# Sequence changes in an antibody Fv against a bacterial protein-tyrosine-phosphatase

The target was a protein-tyrosine-phosphatase from Alphaproteobacteria.

Target sequence: MPDDILVVCIANTCRSPMMDLLLQKALPQKNITSAGINANIDQPMNEYSAKLTAKLGIDCTGHKARQLTLQICQANQLIMVMEKCHIKDILSIDPTAKDKLVLVGKWQGDIEIMDPYGQNFEIYEKTFQLIKKAAFNWIKKLAIKS

Starting antibody Fv, with each chain numbered sequentially from its first residue: VH: QVQLQESGAEVMKPGASVKISCKATGYTIAKYFMEWMKQRPGGGLEYIGEIYLGFEEEYYNEKFKGKATFTADTSSNTAYMQLSSLTSEDSAVYYCARYRGAPDYWGQGTTLTVSS VL: DIELTQSPATLSVTPGDSVSLSCRASQSVENFFHWYQQKSHEPPRLLIKYVSTRESGIPSRFSGSGSGTDFTLSINSVETEDFGMYFCGQSYDEAYTFGGGTKLEIK

A model of the two together, with the target as the first chain:
């Protein structure tokens, strides 16, 4: 099973930091990071996303959004994406990444996790529950030795 | 050394409820999934479900929704499974197991007999 | 649910024989496939996880192979402590399932 895992969304502020930090909490021996296809570079985690994630005792204050690059793609053995359309965008950055791209929602029937940006806290809560369930399922698959 | 100690055998009447405990030593239950399995005499193993305290999440196999309920007490490092509305079909040995990539440490089993 | 079919139901062997146990899944489980041993009056014990990875403390005479839907447990030179029940199990689906078991008994 992979030891270097990348979680990707668009801005790297709302969705991918939630998944990233949940996986880091549960799998401290793995190298789990996140990046954005079109990142709000150096911005902290979205305040609603951070509030929800912090309820599990997770420190969200260290997150800074970063731009996805070819080098970041190549450094990771598994790349998790929120939506199917993100696959095309990532392949435009790293055409060789096809076989390591998976949906965050793979184990929930290949569901897509939509961008909550610009919406109210209730939508962020629903997004967080989907991501938490995804992390719950992924931990079971990723708990093979490093 | 990791060990899971389950509560003792139970003899129950139909319609009752029972709570089986699973005390862990040698590790912290909050850091791992705890899974529960059922085994009838001469039968194979059935997966009931699991609890992960790190996300405060549980999964129940559809066959056991409404039958089984998982809880845990981190201060005593003990997981629990409650079985409700018991019938003779619930007579079995019940196991707890720690999950680390697979169920790697199993409790000794709790025999439940439901007799009318 | 993903059905696991074990064969044969019983293997009667003499210590020193080499044996293979089969397990077939009703759909691909990728590599989320495991083998367990259960001796009389004991809980199951994990032998092999993820098709071929032996659990710590499991003798090297046990090996696993296969992929997707067809899996094999091999025991090279059976020892007297190996007699008992063997189960396969999958963790691919949320609803984990197990095979019906193969009994390994002395001839």
């Amino acid at each position: 099973m992979p030891d270097d895992i990348l979680v990707v969304c668009i801005a790297n502020t709302c969705r991918s930091p939630m998944m990233d930090l949940l996986l880091q909490k549960a799998l401290p021996q793995k190298n789990i990071t996140s990046a954005g296809i079109n990142a709000n570079i150096d911005q902290p985690m979205n305040e609603y996303s951070a509030k929800l994630t912090a309820k599990l005792g997770i420190d969200c204050t260290g997150h800074k959004a970063r731009q996805l690059t070819l080098q970041i793609c190549q450094a990771n053995q598994l790349i998790m994406v929120m939506e199917k359309c993100h696959i095309k965008d990532i392949l435009s950055i790293d055409p060789t990444a096809k076989d390591k791209l998976v949906l965050v929602g793979k184990w929930q029937g290949d569901i897509e996790i939509m961008d909550p940006y610009g919406q109210n806290f209730e939508i962020y809560e629903k997004t967080f529950q989907l991501i938490k369930k995804a992390a719950f399922n992924w931990i079971k698959k990723l708990a093979i030795k490093s | 050394q990791v060990q899971l100690q389950e509560s003792g055998a139970e003899v129950m009447k139909p319609g009752a409820s029972v709570k089986i405990s699973c005390k862990a030593t040698g590790y912290t239950i909050a850091k791992y999934f705890m899974e529960w399995m059922k085994q009838r005499p001469g039968g194979g193993l059935e997966y009931i479900g699991e609890i992960y305290l790190g996300f405060e999440e549980e999964y129940y196999n559809e066959k056991f929704k409404g039958k089984a309920t998982f809880t845990a007490d981190t201060s005593s490092n003990t997981a629990y499974m409650q079985l409700s509305s018991l019938t003779s079909e619930d007579s079995a040995v019940y196991y707890c197991a720690r999950y680390r990539g697979a169920p790697d440490y199993w409790g000794q089993g709790t025999t439940l007999t439901v007799s009318s | 649910d993903i059905e696991l079919t074990q064969s044969p139901a019983t293997l009667s062997v003499t210590p020193g024989d080499s044996v293979s146990l089969s397990c077939r899944a009703s759909q691909s489980v990728e590599n989320f496939f495991h083998w367990y041993q259960q001796k009389s009056h004991e809980p199951p014990r994990l032998l092999i996880k993820y098709v071929s990875t032996r659990e710590s403390g499991i003798p090297s005479r046990f090996s696993g192979s296969g992929s997707g839907t067809d899996f094999t447990l091999s025991i090279n030179s059976v020892e007297t402590e190996d007699f008992g029940m063997y189960f396969c199990g999958q963790s691919y689906d949320e609803a984990y399932t197990f095979g019906g078991g193969t009994k390994l008994e002395i001839k």

Every structure and binding effect reported here was computed; none was measured.

## 1. Heavy-chain F55Y and E57W

The predicted affinity class for heavy-chain F55Y with heavy-chain E57W was strongly compromised relative to the parent, here the starting design. Both residues sat in CDR-H2. In the parent, F55 lay against target L22, K132, A135, F136 and I139, and its backbone hydrogen-bonded to K132, while E57 formed a salt bridge with K132 and touched F136. The variant could not be placed reliably on the target, so its new contacts are unknown. Tryptophan carries no charge to pair with K132, which may have contributed, but the two mutations were not separated. The parent was retained.

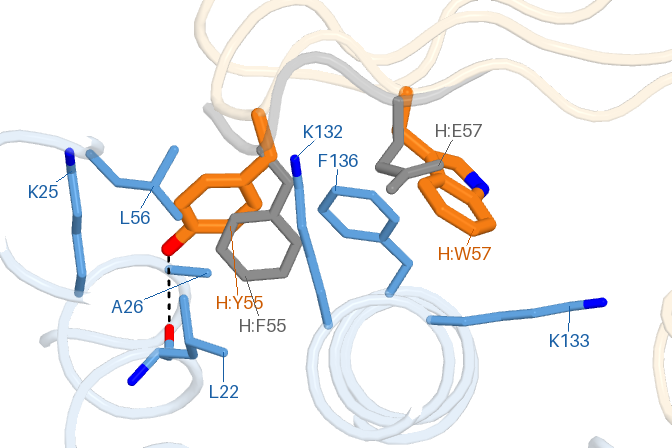
Close-up of heavy-chain F55Y and E57W, with the old side chains in gray, the new ones in orange and target residues, including L22, K132 and F136, in blue. Dashes in these pictures mark polar contacts in a single prediction; the text goes by what most predictions agree on, which may be fewer bonds.

## 2. Heavy-chain G101V and light-chain E30D

Consider heavy-chain G101V together with light-chain E30D. Relative to the parent, the predicted affinity was lowered. In CDR-H3, G101 had only grazed target A143 and I144, and V101 made firmer contact with both. In CDR-L1, E30 had formed a salt bridge with K106 in a target loop, and D30 held no lasting contact. Heavy-chain F55 also gained contact with A26. Aspartate is one carbon shorter than glutamate, so it probably fell short of K106, a loss that the added valine contacts did not offset. The parent was unchanged.

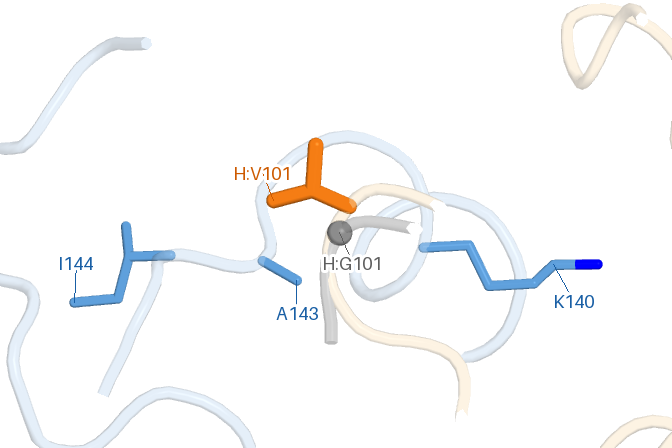
Close-up of heavy-chain G101V, with target residues K140, A143 and I144.

## 3. Heavy-chain F55V and E57V, light-chain F32D

The variant carrying heavy-chain F55V, heavy-chain E57V and light-chain F32D was predicted to be a much looser binder than the parent. The heavy-chain mutations replaced the phenylalanine on the L22/F136 surface and the glutamate paired with K132. In CDR-L1, light-chain F32 had lain against target W107 and K141. No trustworthy placement was obtained for the variant. Valine is smaller than phenylalanine and uncharged, and aspartate lacks an aromatic ring to set against W107, so each mutation plausibly cost something; their shares cannot be divided. None was carried forward.

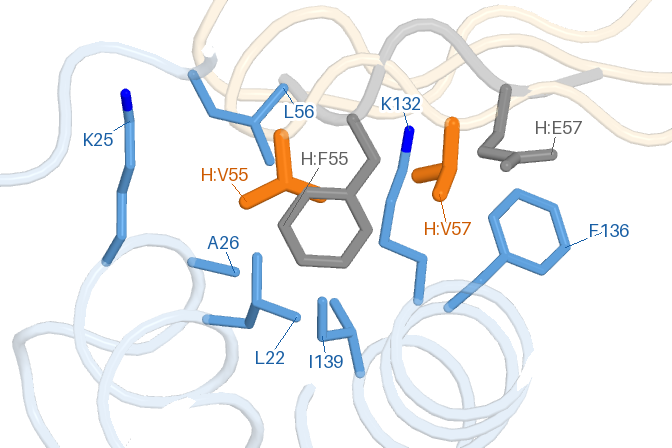
Close-up of heavy-chain F55V and E57V, with target residues including L22, K132, F136 and I139.

## 4. Heavy-chain Y99P and light-chain E30L

The predicted affinity class for heavy-chain Y99P with light-chain E30L was strongly compromised. In CDR-H3, the Y99 side chain had hydrogen-bonded to the backbone of target K140 and rested against that residue. Light-chain E30 had held its salt bridge with K106. The modelled complex was again too uncertain for its contacts to be read. Leucine cannot form a salt bridge with a lysine, which offers a partial explanation, although the effect of the proline remains unresolved. The parent stayed in place.

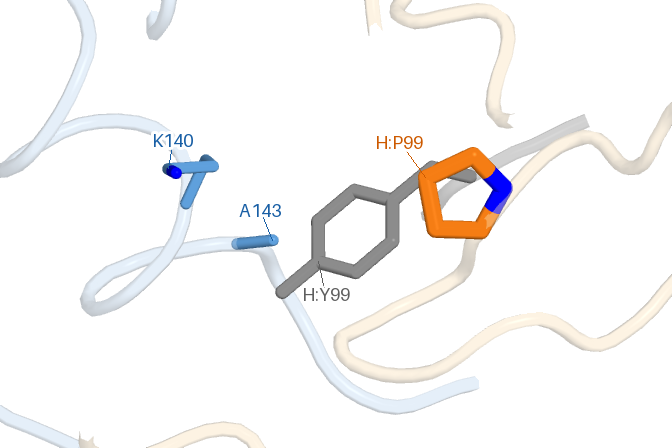
Close-up of heavy-chain Y99P, with target residues K140 and A143.

## 5. Heavy-chain F33P and M34V

Consider heavy-chain F33P and M34V, neighbouring mutations in CDR-H1. Relative to the parent, the predicted affinity was raised by a large margin. F33 had covered target F136, I139 and K140, whereas P33 made only slight contact with I139. Position 34 did not reach the target steadily before or after. Elsewhere, heavy-chain F55 gained A26, heavy-chain E57 gained K133 and light-chain Y50 gained M1, while heavy-chain Y59 lost F136. The smaller proline may have let neighbouring residues settle closer, but the contacts do not fully explain so large a gain. Both mutations were carried forward, giving a new parent.

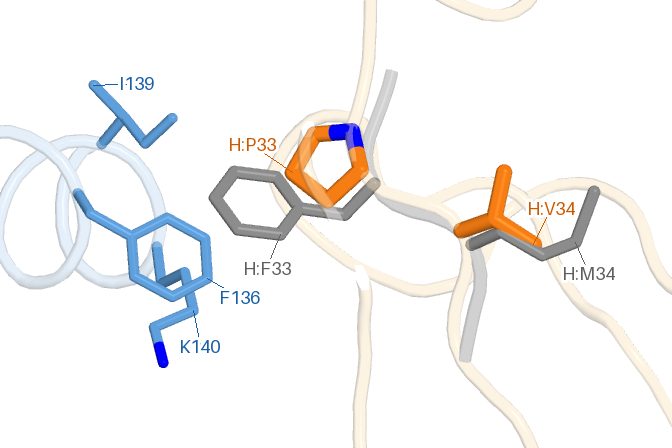
Close-up of heavy-chain F33P and M34V, with target residues F136, I139 and K140.

## 6. Heavy-chain E50A, G54I and Y59R

The variant with heavy-chain E50A, G54I and Y59R, all in CDR-H2, was predicted to bind more loosely than the parent. E50 had formed a salt bridge with target K140 and touched F136; A50 kept only faint contact with either. I54 settled against K25, and R59 reached F136 and hydrogen-bonded to N137. Heavy-chain E35 took up a salt bridge with K140, and heavy-chain Y47 hydrogen-bonded to it. Heavy-chain P33 gained F136, but F55 lost I139 and E57 lost its packing against K132 and K133. Removing a negative charge and adding a positive one probably suited this lysine-rich surface poorly. The parent was kept.

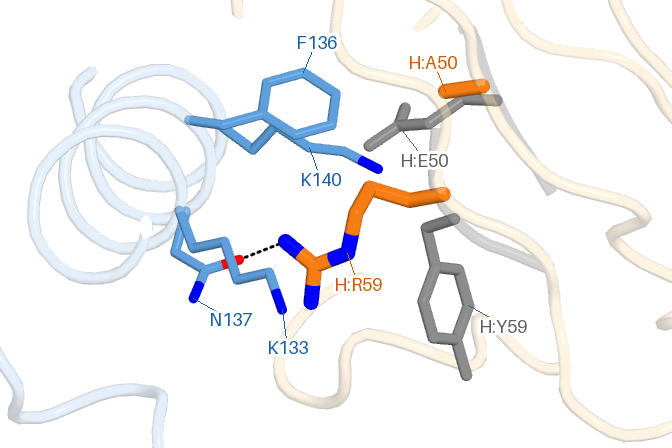
Close-up of heavy-chain E50A and Y59R, with target residues K133, F136, N137 and K140.

## 7. Heavy-chain Y32N and F55Y

The predicted affinity class for heavy-chain Y32N with heavy-chain F55Y was strongly compromised. In CDR-H1, Y32 had covered target I144, and N32 found no steady partner. Y55 hydrogen-bonded to the backbone of L22 and A26 and gained K25, but no longer lay against K132, A135 or F136; its own backbone bond to K132 survived. Heavy-chain Y52 lost A26, heavy-chain R100 lost I144, and light-chain Y50 lost M1, though light-chain F32 gained M1. A plausible reason is that new polar bonds did not repay the lost nonpolar contact. Neither mutation was adopted.

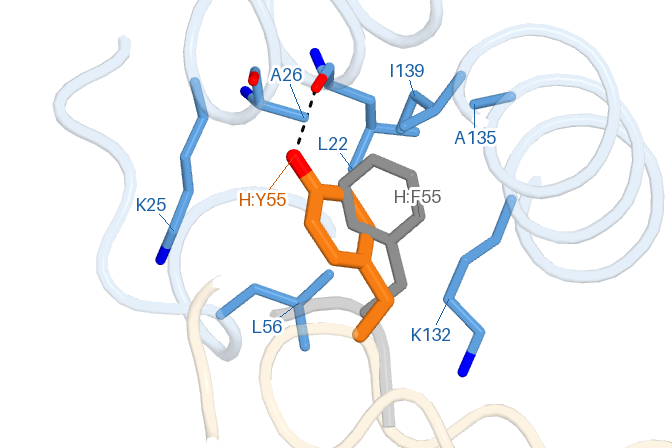
Close-up of heavy-chain F55Y, with target residues including L22, A26, K132, A135 and I139.

## 8. Heavy-chain Y99F and light-chain N31G

Consider heavy-chain Y99F with light-chain N31G. Relative to the parent, the predicted affinity was neither raised nor lowered appreciably. F99 still lay against target K140 but lost the hydrogen bond to its backbone. In CDR-L1, N31 had brushed M1, and G31 made no steady contact; light-chain F32 also lost W107. The tyrosine hydroxyl was apparently dispensable, since phenylalanine kept the aromatic contact without it. The parent, with Y99 and N31, was retained.

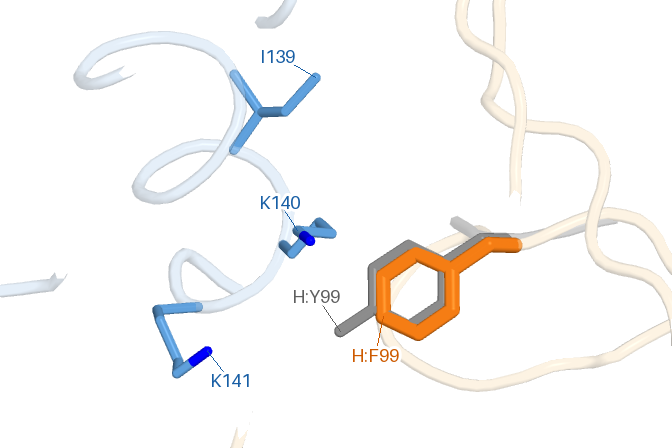
Close-up of heavy-chain Y99F, with target residues I139, K140 and K141.

## 9. Heavy-chain Y99D and R100N

The variant carrying heavy-chain Y99D and R100N, both in CDR-H3, was predicted to bind more tightly than the parent. D99 retained only a light touch on target K140, without the tyrosine's hydrogen bond. R100 had rested on I144; N100 covered both A143 and I144 and hydrogen-bonded to the backbone of I144. Heavy-chain P33 gained F136 and I139, and the light-chain Y50 side chain gained a hydrogen bond to the backbone of A143. Exchanging a positive charge for a neutral side chain, and adding a negative one, plausibly suited the nearby lysines. The pair became part of the new parent.

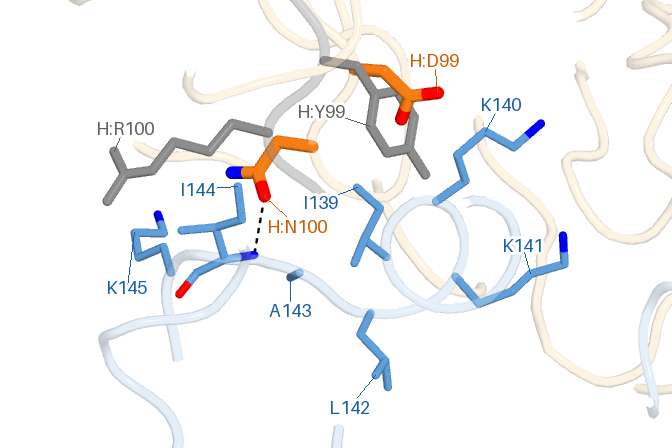
Close-up of heavy-chain Y99D and R100N, with target residues including K140, A143, I144 and K145.

## 10. Heavy-chain Y52L and E58T

The predicted affinity class for heavy-chain Y52L with heavy-chain E58T was strongly compromised. In CDR-H2, Y52 had spanned target A26, F136 and I139, but L52 kept only F136. Position 58 made the same slight contact with K133 and F136 before and after. Heavy-chain P33 lost I139, light-chain Y50 lost its bond to A143, and light-chain E94 lost N137. Leucine is nonpolar but smaller than tyrosine, and probably covered too little of this surface. The parent was unchanged.

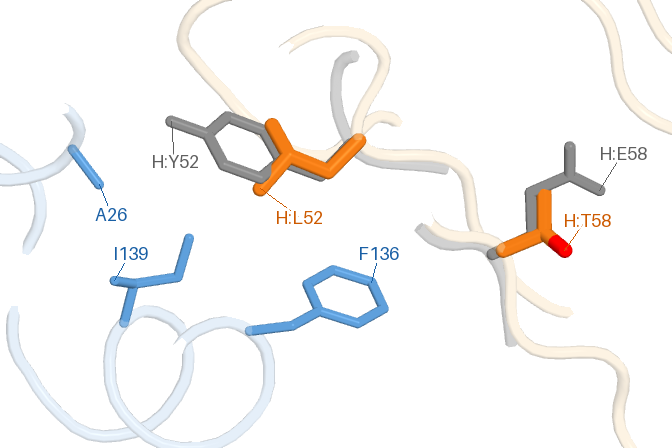
Close-up of heavy-chain Y52L and E58T, with target residues A26, F136 and I139.

## 11. Heavy-chain E56W and Y59G

Consider heavy-chain E56W and Y59G, both in CDR-H2. Relative to the parent, the predicted affinity was lowered. E56 had lain against target L56; W56 lost that contact, although its backbone hydrogen-bonded to K132. Y59 had grazed K133, F136 and K140, and G59 reached nothing steadily. Heavy-chain F55 exchanged A26 for L56, and light-chain E94 lost N137. Glycine has no side chain with which to cover the target, a likely but unproven part of the loss. Neither mutation was carried forward.

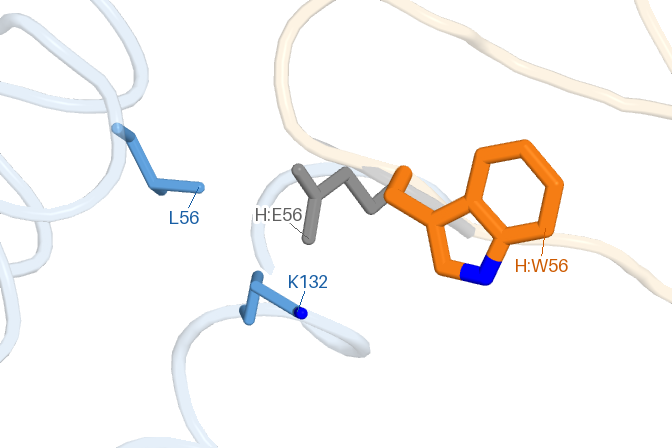
Close-up of heavy-chain E56W, with target residues L56 and K132.

## 12. Heavy-chain F55R, light-chain N31T and Y50R

The variant with heavy-chain F55R, light-chain N31T and light-chain Y50R was predicted to be a much looser binder than the parent. F55 had occupied the nonpolar surface around target L22, A135 and F136. In CDR-L2, light-chain Y50 had touched M1 and A143 and hydrogen-bonded to the backbone of K141 and A143, while N31 only skimmed M1. The variant had no dependable modelled placement. Two added arginines would be expected to meet repulsion from the target's lysines. The parent was kept.

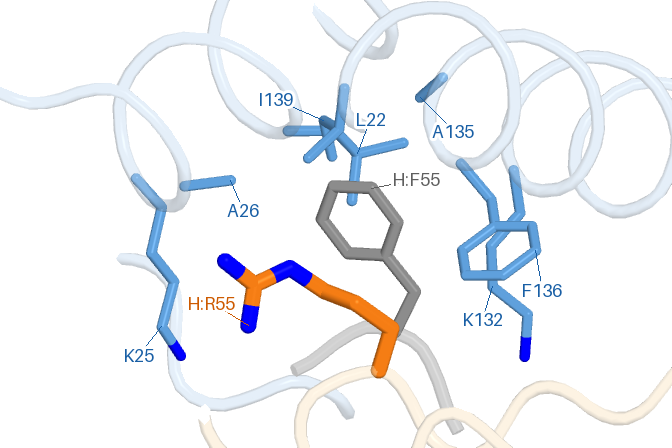
Close-up of heavy-chain F55R, with target residues including L22, K132, A135 and F136.

## 13. Heavy-chain Y32W and Y52A

The predicted affinity class for heavy-chain Y32W with heavy-chain Y52A was strongly compromised. W32 lost the contact that Y32 had made with target I144, and A52 kept F136 but gave up A26 and I139. Heavy-chain P33 lost I139, heavy-chain E57 lost K133, and light-chain Y50 lost its hydrogen bond to the K141 backbone. Alanine's small side chain probably left much of the Y52 surface uncovered, though the tryptophan may also have contributed. The parent remained in place.

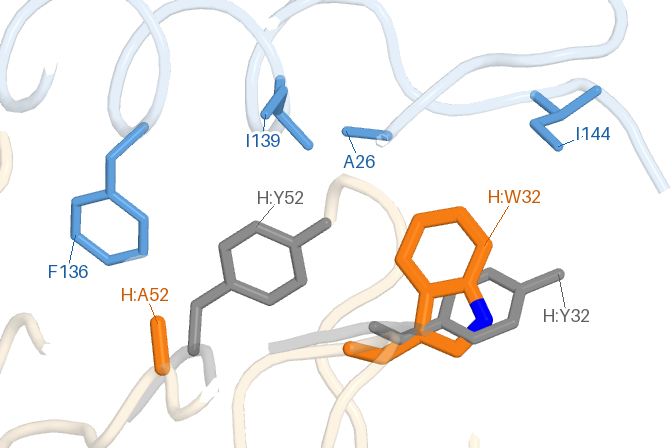
Close-up of heavy-chain Y32W and Y52A, with target residues A26, F136, I139 and I144.

## 14. Heavy-chain K31S, G54L and F55L

Consider heavy-chain K31S, in CDR-H1, with G54L and F55L, in CDR-H2. Relative to the parent, the predicted affinity was raised. Position 31 skimmed target I144 before and after. G54 had only grazed K25 and L56, whereas L54 lay against K25 and A26. L55 kept L22, A135, F136 and the backbone bond to K132, while giving up its contact with A26 and I139. Heavy-chain N100 gained K145, but P33 lost I139 and light-chain E94 lost N137. Adjacent leucines plausibly shared the nonpolar surface that F55 had covered alone, although losing K31's positive charge may also have helped. All three mutations entered the new parent.

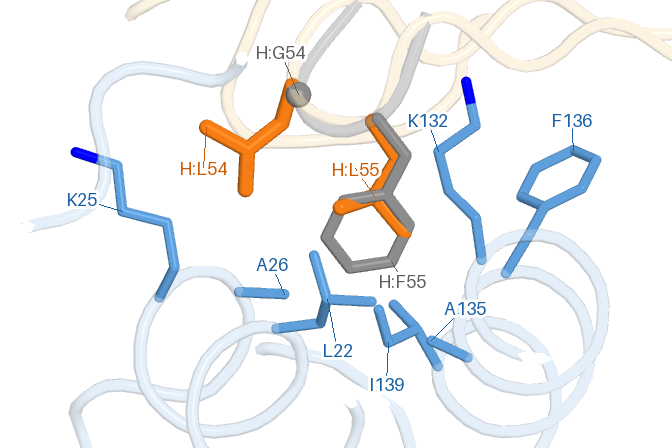
Close-up of heavy-chain G54L and F55L, with target residues including L22, K25, A26, A135 and F136.

## 15. Heavy-chain Y52D and E56A

The variant carrying heavy-chain Y52D and E56A was predicted to bind far more loosely than the parent. D52 still touched target F136 but lost I139, and A56 made only faint contact with L56 and K132. Heavy-chain Y59 gained F136 and light-chain Y96 gained K140, yet heavy-chain Y32 lost I144, P33 lost F136 and E57 lost K133. A small, charged aspartate was probably a poor replacement for an aromatic ring beside F136 and I139. The parent was retained.

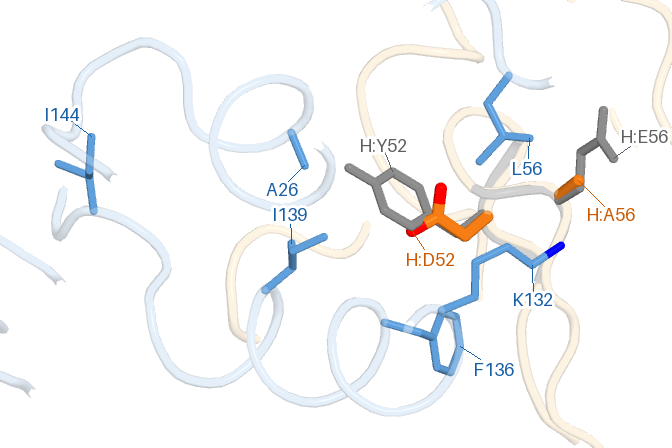
Close-up of heavy-chain Y52D and E56A, with target residues including L56, F136, I139 and I144.

## Final design

The best predicted design carried heavy-chain K31S, F33P, M34V, G54L, F55L, Y99D and R100N, with the light chain unchanged. It was predicted to bind far more tightly than the starting design.

Final sequence: VH: QVQLQESGAEVMKPGASVKISCKATGYTIASYPVEWMKQRPGGGLEYIGEIYLLLEEEYYNEKFKGKATFTADTSSNTAYMQLSSLTSEDSAVYYCARDNGAPDYWGQGTTLTVSS VL: DIELTQSPATLSVTPGDSVSLSCRASQSVENFFHWYQQKSHEPPRLLIKYVSTRESGIPSRFSGSGSGTDFTLSINSVETEDFGMYFCGQSYDEAYTFGGGTKLEIK

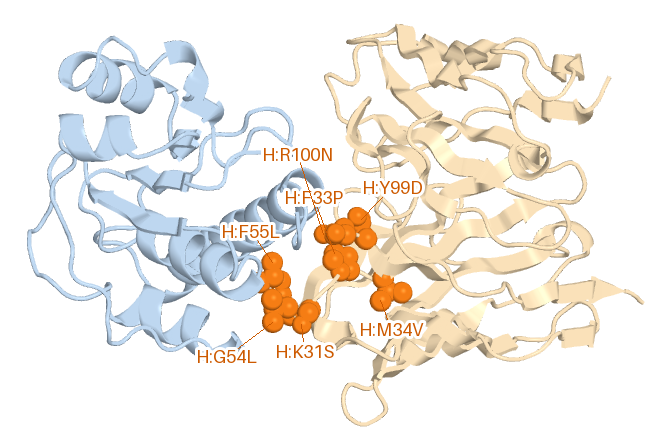
The whole final complex, with the target in pale blue, the binder in pale orange and the side chains that differ from the start as orange spheres.

## What this target wants from a binder

The predictions favored nonpolar side chains over the helical surface formed by L22, A26, A135, F136 and I139. Heavy-chain position 55 carried much of it: phenylalanine served well and leucine appeared in an improved variant, whereas tyrosine, valine and arginine appeared only in much weaker ones. Heavy-chain position 52 favored tyrosine, since leucine, alanine and aspartate all accompanied large predicted losses. Leucine at 54 was part of a gain, but isoleucine there was part of a loss. These mutations always had partners, so their individual effects remain uncertain.

The target's lysines favored negative charge. Heavy-chain E50 and E57 faced K140 and K132, and light-chain E30 and E94 faced K106 and K133. Replacing any of the first three accompanied a predicted loss, even when E30 became the shorter aspartate; E94 was never tested. Added arginine, at heavy-chain 55 or 59 or light-chain 50, appeared only in weaker variants and is best avoided.

Around the loop near I144, the predictions favored tyrosine at heavy-chain 32 and asparagine at 100. Position 99 tolerated phenylalanine and accepted aspartate within an improved pair, but proline came with a large loss. Proline at 33, paired with valine at 34, accompanied the largest gain. On the light chain, F32 and Y92 offered aromatic surface to W107, though Y92 was never varied. Finally, G101V showed that extra contact at one position did not guarantee better predicted binding overall.